# Mutating an antibody Fv against YloU

A site that mixes small hydrophobic patches, exposed backbone and charged side chains poses an awkward chemical problem: a binder has to cover the nonpolar surface while giving partners to the polar groups it buries. Here that site lay on the alkaline shock family protein YloU from Actinomycetes, and the binder was an antibody Fv.

Target sequence: MTSAATELAGVTARPEATELPGATTIDERVVRRIAARAATEVAGVEPDVRVRAEVVGTGATLHVRLPVRYPSPVARVTDACRAHLIARTEALTGLTVPRVDIEVSAMVPEPPERRVR

Starting Fv: VH: DVQLQESGPSLVKPSQTLSLTCSVTGDSISSGIWSWIRKFPGNRLEYMGYVNLFGLTNYNPSLKSRISITRDTSKNQYYLDLNSVTTEDTATYYCANQVYGYWGQGTLVTVSA VL: DIVLTQSPATLSVTPGNSVSLSCRASQSVEYMLHWYQQKSHESPRLLIKYATLRASGIPSRFRGRGRGTRFRLSINSVETEDFGMYFCQQRFSDVQTFGGGTKLEIK

Backbone model:
């Protein structure tokens, strides 16, 4: 049986409430995967999002290299992405996300419309 | 629709353990975070703690020596145990998924001799 | 702990008029500020999440703004169903905290 919860739990699954601090924290690689996937859900974000995550205690800082579709409004896309990453990360992990640093890595033009049939 | 419902005693004596159950329908407690929050007389709200999708907990440090949050995913329930209560623990207790805004109706627990 | 100070403590308004409620944090909480409404004998109702995003089903007359330490909840054209208590909450720090509330009452 494989599921997102099972895959994530295999890294940090522990008995409730009694683990040492740090030993029960969520793996930064899991946070990175969650955030990168969440970023692709935002309108105007192109594939190939790269994320670094730093987890300290119950907080996470995200550093995002974000390819944006031209001619999307960059500020609107990055604001939407920041909000979505914060919400998604908290929803899945319980970590607060006090800082999201977004760097626009590319402005990707929409390719010309191709003939369909 | 997601529903949460608190259950447990409405009266607890000082020094005993307050134990509450949150029953969840319409969603699985195996995903997301599930919290306990209480409201004191005078409208002060206090975060108590949560359990996340991995079964890991976070507790308000003011309660950390007295609180335990556990879950039973087969029953889709999670639990609050608060040890060594005093009259200052008299409050309305809520279970909640705060991120999605799902709250139980609340249960008043009075601590008195 | 991060202290959230809500003002005013009570706000009297005639239905149809607009109001603005304040929440000030003792230190920056970035966007991690949420607003709830609570009517008598009801559970808190999530209105605004992450400072500016309306929760599902929340009417557009509710609008949140702010970042860092200063936040406001605006209610455009208050309706009779809007009277009750309003709380802000931060989930920025390890210890989540709530404001003391603003009571919105009919003038």
């Amino acid at each position: 049986m494989t599921s997102a919860a099972t895959e994530l739990a295999g890294v940090t699954a522990r008995p409730e409430a009694t683990e040492l601090p740090g030993a029960t924290t969520i793996d930064e690689r899991v946070v990175r995967r969650i955030a990168a996937r969440a970023a692709t859900e935002v309108a105007g974000v192109e594939p190939d999002v790269r994320v670094r995550a730093e987890v300290v205690g119950t907080g996470a800082t995200l550093h995002v290299r974000l390819p944006v579709r031209y001619p999307s409004p960059v500020a609107r896309v990055t604001d939407a992405c920041r909000a979505h990453l914060i919400a998604r990360t908290e929803a899945l992990t319980g970590l607060t996300v006090p800082r999201v640093d977004i760097e626009v890595s590319a402005m990707v033009p929409e390719p010309p419309e191709r003939r369909v049939r | 629709d997601v529903q949460l419902q608190e259950s447990g005693p409405s009266l607890v004596k000082p020094s005993q353990t307050l134990s509450l159950t949150c029953s969840v329908t319409g969603d699985s407690i195996s995903s997301g975070i599930w919290s306990w929050i209480r409201k004191f007389p005078g409208n002060r709200l206090e975060y108590m703690g949560y359990v996340n999708l991995f079964g890991l907990t976070n507790y308000n440090p003011s309660l950390k020596s007295r609180i335990s949050i556990t879950r039973d995913t087969s029953k889709n329930q999670y639990y609050l145990d608060l040890n060594s209560v005093t009259t200052e623990d008299t409050a309305t207790y809520y279970c909640a998924n705060q991120v999605y805004g799902y709250w139980g109706q609340g249960t008043l627990v009075t601590v008195s001799a | 702990d991060i202290v959230l100070t809500q003002s005013p403590a009570t706000l009297s308004v005639t239905p149809g008029n607009s109001v603005s409620l304040s929440c000030r944090a003792s230190q920056s909480v970035e966007y991690m500020l949420h607003w709830y409404q609570q009517k008598s004998h009801e559970s808190p109702r999530l209105l605004i999440k992450y400072a500016t995003l309306r929760a599902s089903g929340i009417p557009s007359r509710f609008r949140g703004r702010g970042r860092g330490t200063r936040f406001r909840l605006s209610i455009n054209s208050v309706e009779t169903e809007d009277f009750g208590m309003y709380f802000c909450q931060q989930r920025f720090s390890d210890v989540q905290t709530f404001g003391g509330g603003t009571k919105l009452e009919i003038k």

Every structure and every effect on binding below was computed, not measured. Residues are numbered sequentially along each chain, without an antibody numbering scheme. Binder residues are marked VH or VL, and unmarked residues belong to the target.

The starting Fv sat over a helix carrying I86 to T93 and the following loop, G94 to P98. Each mutant was made from the baseline, the best design up to that point, and compared with it.

## 1. VH Y100P

VH Y100, in CDR-H3, rested against A91. Its mutation to proline was predicted to be unfavorable for binding, and the baseline stood. The mutant could not be placed reliably on the target. Proline restricts the backbone and removes an amide hydrogen, so it may have distorted the loop.

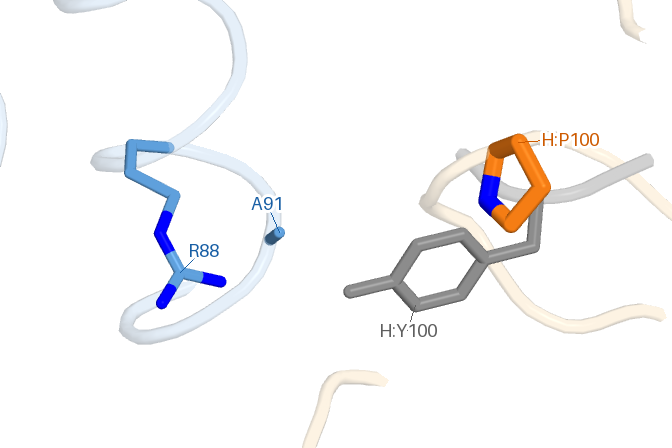
VH Y100P laid onto the baseline pose, with the old side chain in gray, the new one in orange and target R88 and A91 in blue. Throughout, dashed lines are the polar contacts of just the one model drawn; only those that persist from model to model count as bonds in the text.

## 2. VH Y59R

VH Y59, in CDR-H2, had no consistent contact with the target. With arginine there, predicted binding was impaired, and the mutation was dropped. No trustworthy pose emerged, and the contacts did not explain the result.

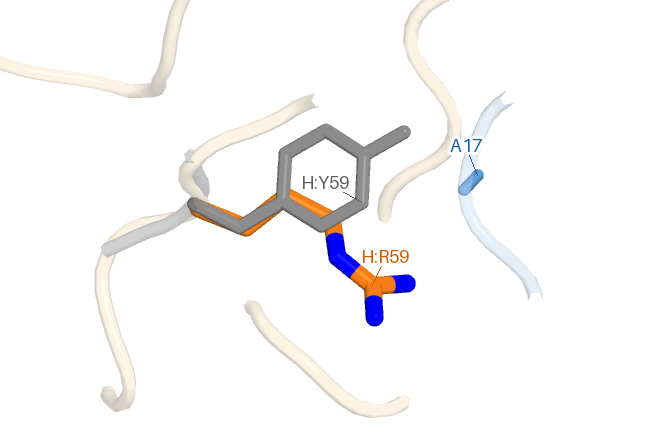
VH Y59R laid onto the baseline pose, with target A17.

## 3. VH I33L

VH I33, in CDR-H1, lay against G94. The computed outcome for leucine was a gain in binding, and this mutant became the baseline.

In a shifted pose, VH L33 touched both A91 and G94 and formed a backbone-to-backbone hydrogen bond with A91. VH L53 gained a similar bond with L92, and VL M32 reached P98. Moving the side-chain branch one carbon outward probably let the binder's backbone approach the end of the helix.

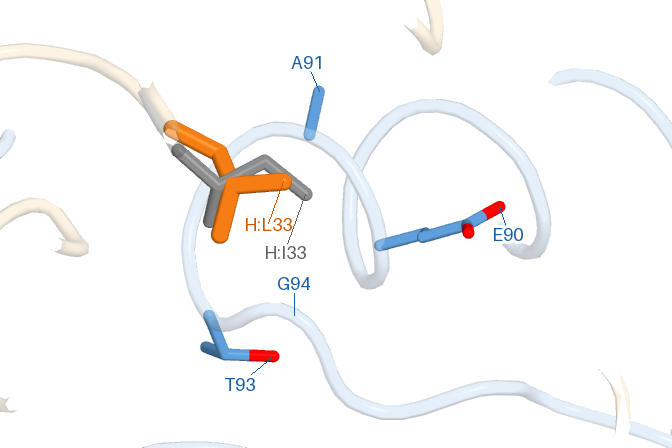
VH I33L with target E90, A91, T93 and G94.

## 4. VL D94L

VL D94, in CDR-L3, touched T58 and hydrogen-bonded to it. Leucine was modelled as unfavorable for binding and was not kept. It still touched T58 but made no hydrogen bond. The cost may have come from putting a wholly nonpolar side chain in a position suited to a polar one.

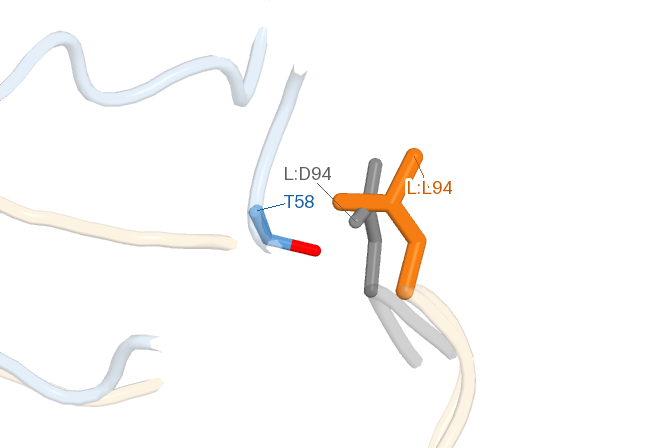
VL D94L with target T58.

## 5. VH Y100S and VL D94E

In the baseline, VH Y100 hydrogen-bonded to R88 and lay against A91, while VL D94 bonded to T58. With serine and glutamate in their respective places, predicted binding was preserved, and the baseline did not change.

VH S100 made no lasting contact, VL E94 touched T58 without the hydrogen bond, and VL F92 gained a backbone hydrogen bond to T96. Polarity or charge at VL 94 may therefore have mattered more than the bond itself, although the two mutations could have offset each other.

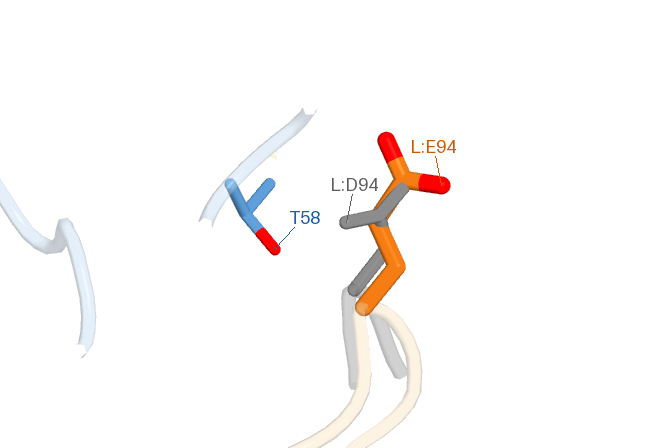
VL D94E with target T58.

## 6. VL Y31R and VL F92Y

VL Y31, in CDR-L1, contacted I86 and P98 and hydrogen-bonded to the backbone of V97 and P98. VL F92, in CDR-L3, only grazed T96 and P98. Mutating them to arginine and tyrosine gave a predicted gain in binding, and both entered the baseline.

The pose shifted, and VL Y92 settled against P98. VL R31 lost the old tyrosine's contacts and sat near R82, a like charge that would ordinarily repel it. Better packing of an aromatic ring against proline may have outweighed those costs, but neither mutation was tested alone.

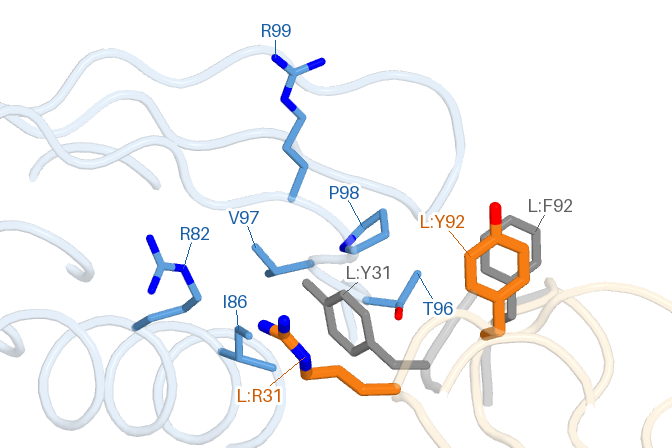
VL Y31R and VL F92Y with target R82, I86 and T96 to R99.

## 7. VH L56F

VH L56, in CDR-H2, contacted T24. Phenylalanine was computed to be neutral for binding, so leucine stayed. The pose moved and the larger ring reached A17 and I26 as well as T24, which suggested that covering more of this patch was worth little.

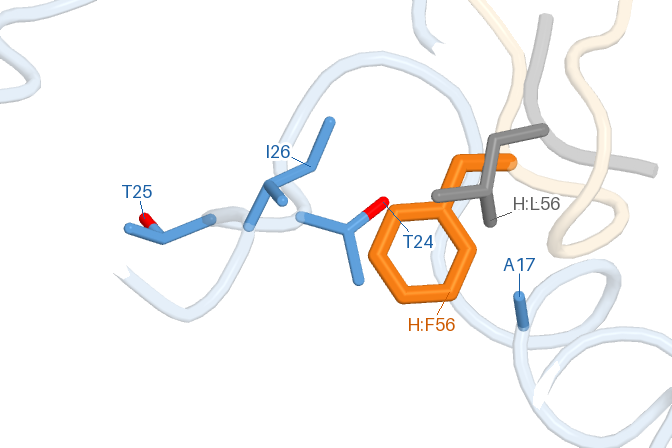
VH L56F with target A17, T24, T25 and I26.

## 8. VH V99N

VH V99, in CDR-H3, sat against E90 and A91. Modelled binding was impaired by asparagine, and valine was retained.

VH N99 touched the same two residues, but the pose shifted and the backbone bonds from VH L33 to A91 and VH L53 to L92 disappeared. A polar amide probably fitted poorly against the methyl group of A91 and disturbed the seating of the helix.

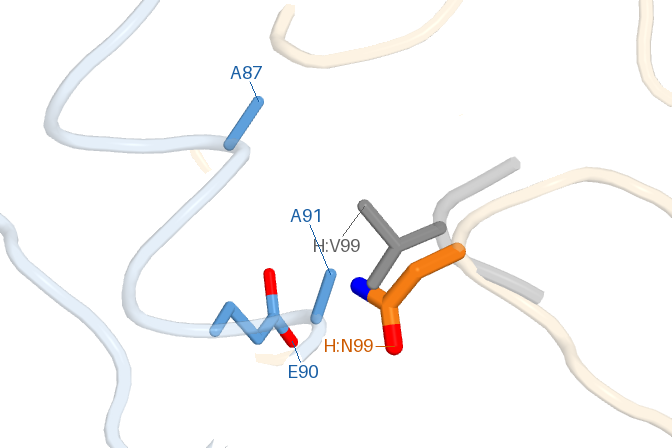
VH V99N with target A87, E90 and A91.

## 9. VL Y50V

VL Y50, in CDR-L2, covered I86 and A87 and hydrogen-bonded to E90. Against the baseline, the predicted binding outcome for valine was a large loss, and the mutant was discarded.

VL V50 reached only I86. In the shifted pose VL R91 pressed against E90, while VH L53 lost its backbone bond to L92. Tyrosine probably did two jobs that valine could not, spanning the helix surface with its ring and reaching the carboxylate with its hydroxyl.

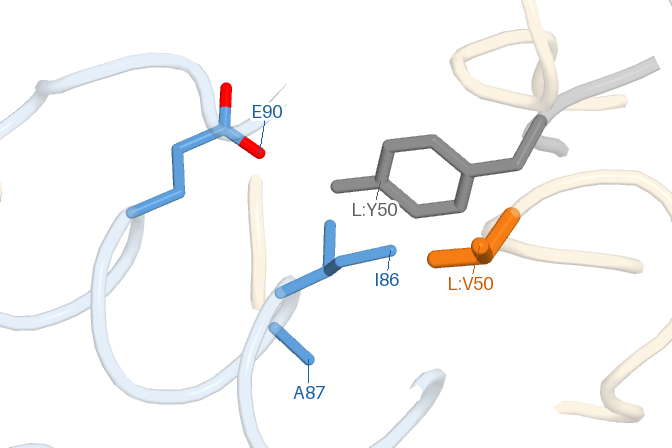
VL Y50V with target I86, A87 and E90.

## 10. VH L33I

VH L33 touched G94 and shared a backbone hydrogen bond with A91. Restoring the original isoleucine was predicted to be unfavorable for binding, so leucine remained.

The pose shifted, leaving VH I33 against T93 and G94. The backbone bonds to A91 and L92 were lost, as was the packing of VH N52 against T93. This mirrored mutant 3 and supported the idea that branching next to the backbone hindered a close approach here.

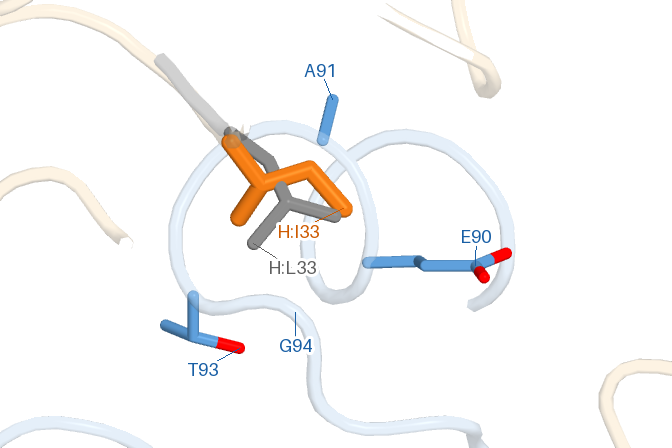
VH L33I, with the old binder laid onto the new pose, and target E90, A91, T93 and G94.

## 11. VL R91Y

VL R91, in CDR-L3, formed a salt bridge with E90. With tyrosine in its place, computed binding was severely impaired, and arginine was kept. The mutant had no dependable pose. The likely cause was the removal of the positive charge that balanced E90.

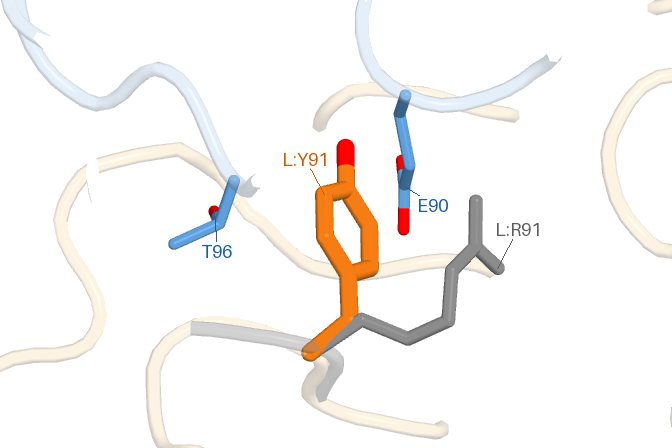
VL R91Y laid onto the baseline pose, with target E90 and T96.

## 12. VL Y50P

Proline replaced VL Y50, the tyrosine that lay across I86 and A87 and bonded to E90. The modelled result was a large loss of binding, and the baseline held. The complex could not be predicted with confidence. Like valine, proline lacked the aromatic ring and hydroxyl, which probably explained much of the loss, and it may also have bent CDR-L2.

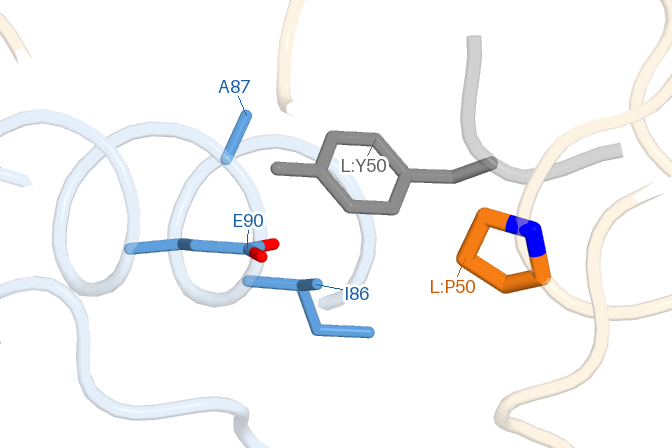
VL Y50P with target I86, A87 and E90.

## 13. VH N52F

VH N52, in CDR-H2, touched T93 and hydrogen-bonded to its backbone. Phenylalanine was predicted to be strongly unfavorable for binding and was rejected.

The Fv took a different pose, with VH F52 against V74 and V104. A bulky ring unable to make the hydrogen bond probably did not fit where the small amide had been.

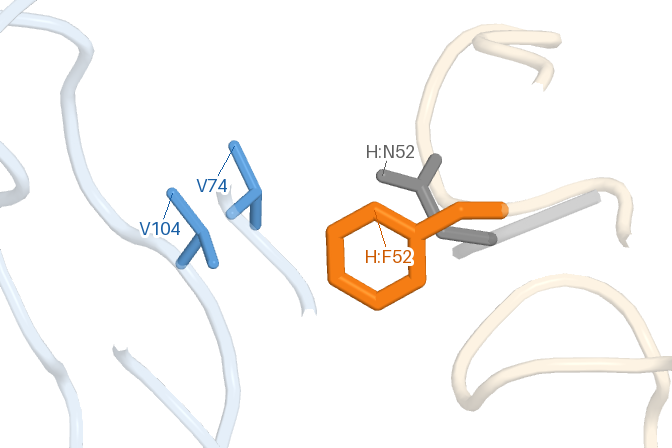
VH N52F, with the old binder laid onto the new pose, and target V74 and V104.

## 14. VH Y50T and VH V99K

VH Y50, in CDR-H2, lay against G94 and hydrogen-bonded to its backbone, while VH V99 contacted E90 and A91. With threonine and lysine at these positions, expected binding was greatly impaired, and neither was kept.

No reliable pose was found. Threonine may have been too short to reach G94, and lysine may have been hard to bury even near E90, but their effects could not be separated.

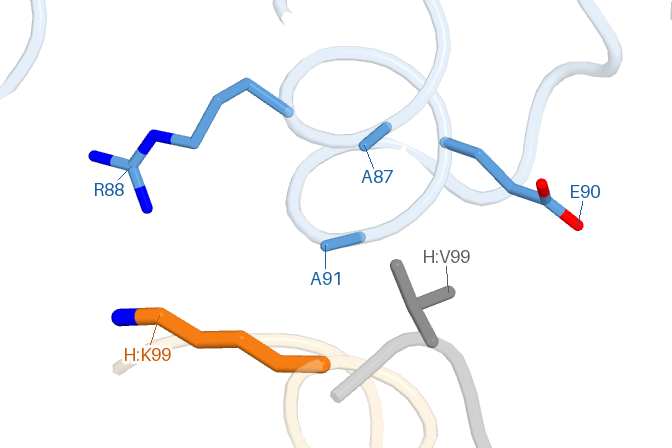
VH V99K with target A87, R88, E90 and A91.

## 15. VH Y100S

VH Y100, which bonded to R88 and touched A91, was mutated to serine, this time alone. The predicted binding outcome was a wash, and tyrosine stayed in the baseline.

The pose shifted and VH S100 had no persistent contact, so the tyrosine's interactions appeared dispensable. That agreed with mutant 5 and pointed to proline's backbone constraint as the trouble in mutant 1.

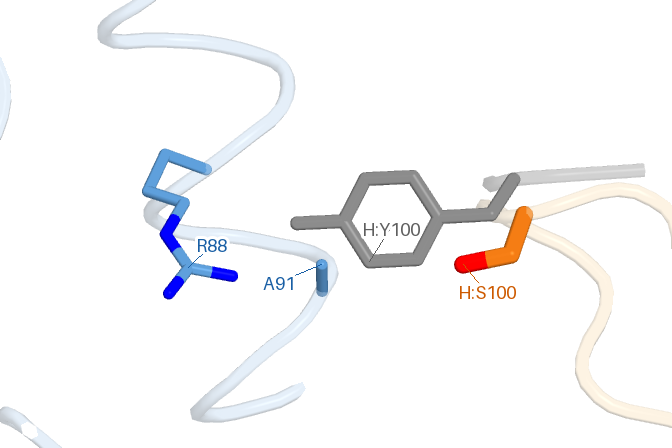
VH Y100S with target R88 and A91.

## 16. VH L53I

VH L53, in CDR-H2, contacted L92 and T93 and shared a backbone hydrogen bond with L92. Isoleucine was computed to be favorable for binding and joined the baseline.

In a shifted pose, VH I53 kept both the bond and the packing with L92 but no longer touched T93. Its shape may have suited the loop better, although the contacts did not account for the gain.

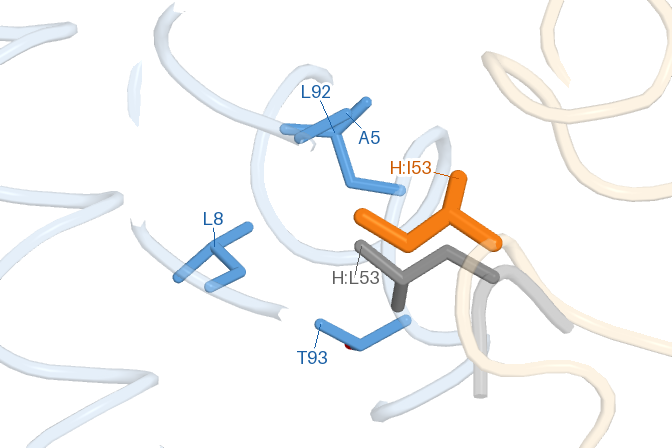
VH L53I with target A5, L8, L92 and T93.

## The best design and what the target wanted

Mutant 16 was the best design overall, carrying VH I33L, VH L53I, VL Y31R and VL F92Y. Its predicted binding was far better than that of the starting Fv, and its interface was modelled with moderate confidence.

Final Fv: VH: DVQLQESGPSLVKPSQTLSLTCSVTGDSISSGLWSWIRKFPGNRLEYMGYVNIFGLTNYNPSLKSRISITRDTSKNQYYLDLNSVTTEDTATYYCANQVYGYWGQGTLVTVSA VL: DIVLTQSPATLSVTPGNSVSLSCRASQSVERMLHWYQQKSHESPRLLIKYATLRASGIPSRFRGRGRGTRFRLSINSVETEDFGMYFCQQRYSDVQTFGGGTKLEIK

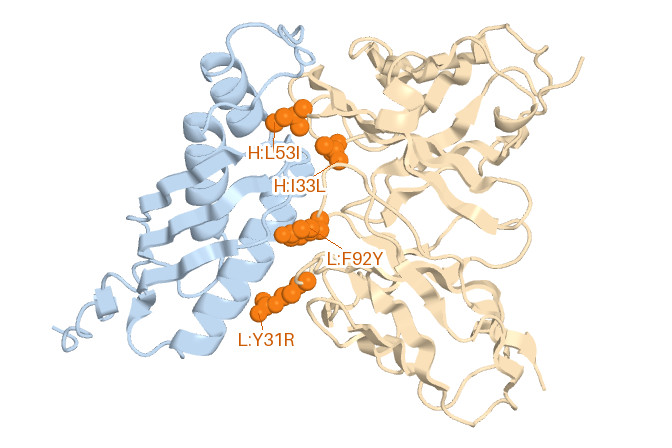
The final complex, with the target in pale blue, the binder in pale orange and the side chains that differ from the start as orange spheres.

The predictions favored two partners for E90: a positive arginine at VL 91 and a tyrosine at VL 50, whose ring also covered I86 and A87. At the end of the helix they favored close backbone pairing with A91 and L92, with leucine at VH 33, isoleucine at VH 53 and a compact, nonpolar valine at VH 99. The better of leucine and isoleucine thus depended on the position. A small amide at VH 52 bonded to the backbone of T93, and a tyrosine at VH 50, never mutated alone, bonded to that of G94.

Elsewhere, the predictions favored arginine at VL 31 and tyrosine at VL 92 as a pair, and an acidic residue over leucine at VL 94. Aromatic bulk at VH 56 or VH 100 made little difference. The changes to avoid, by the same predictions, were removing either partner of E90, putting a large ring at VH 52, an amide at VH 99 or arginine at VH 59, combining VH Y50T with VH V99K, and introducing proline at VH 100 or VL 50.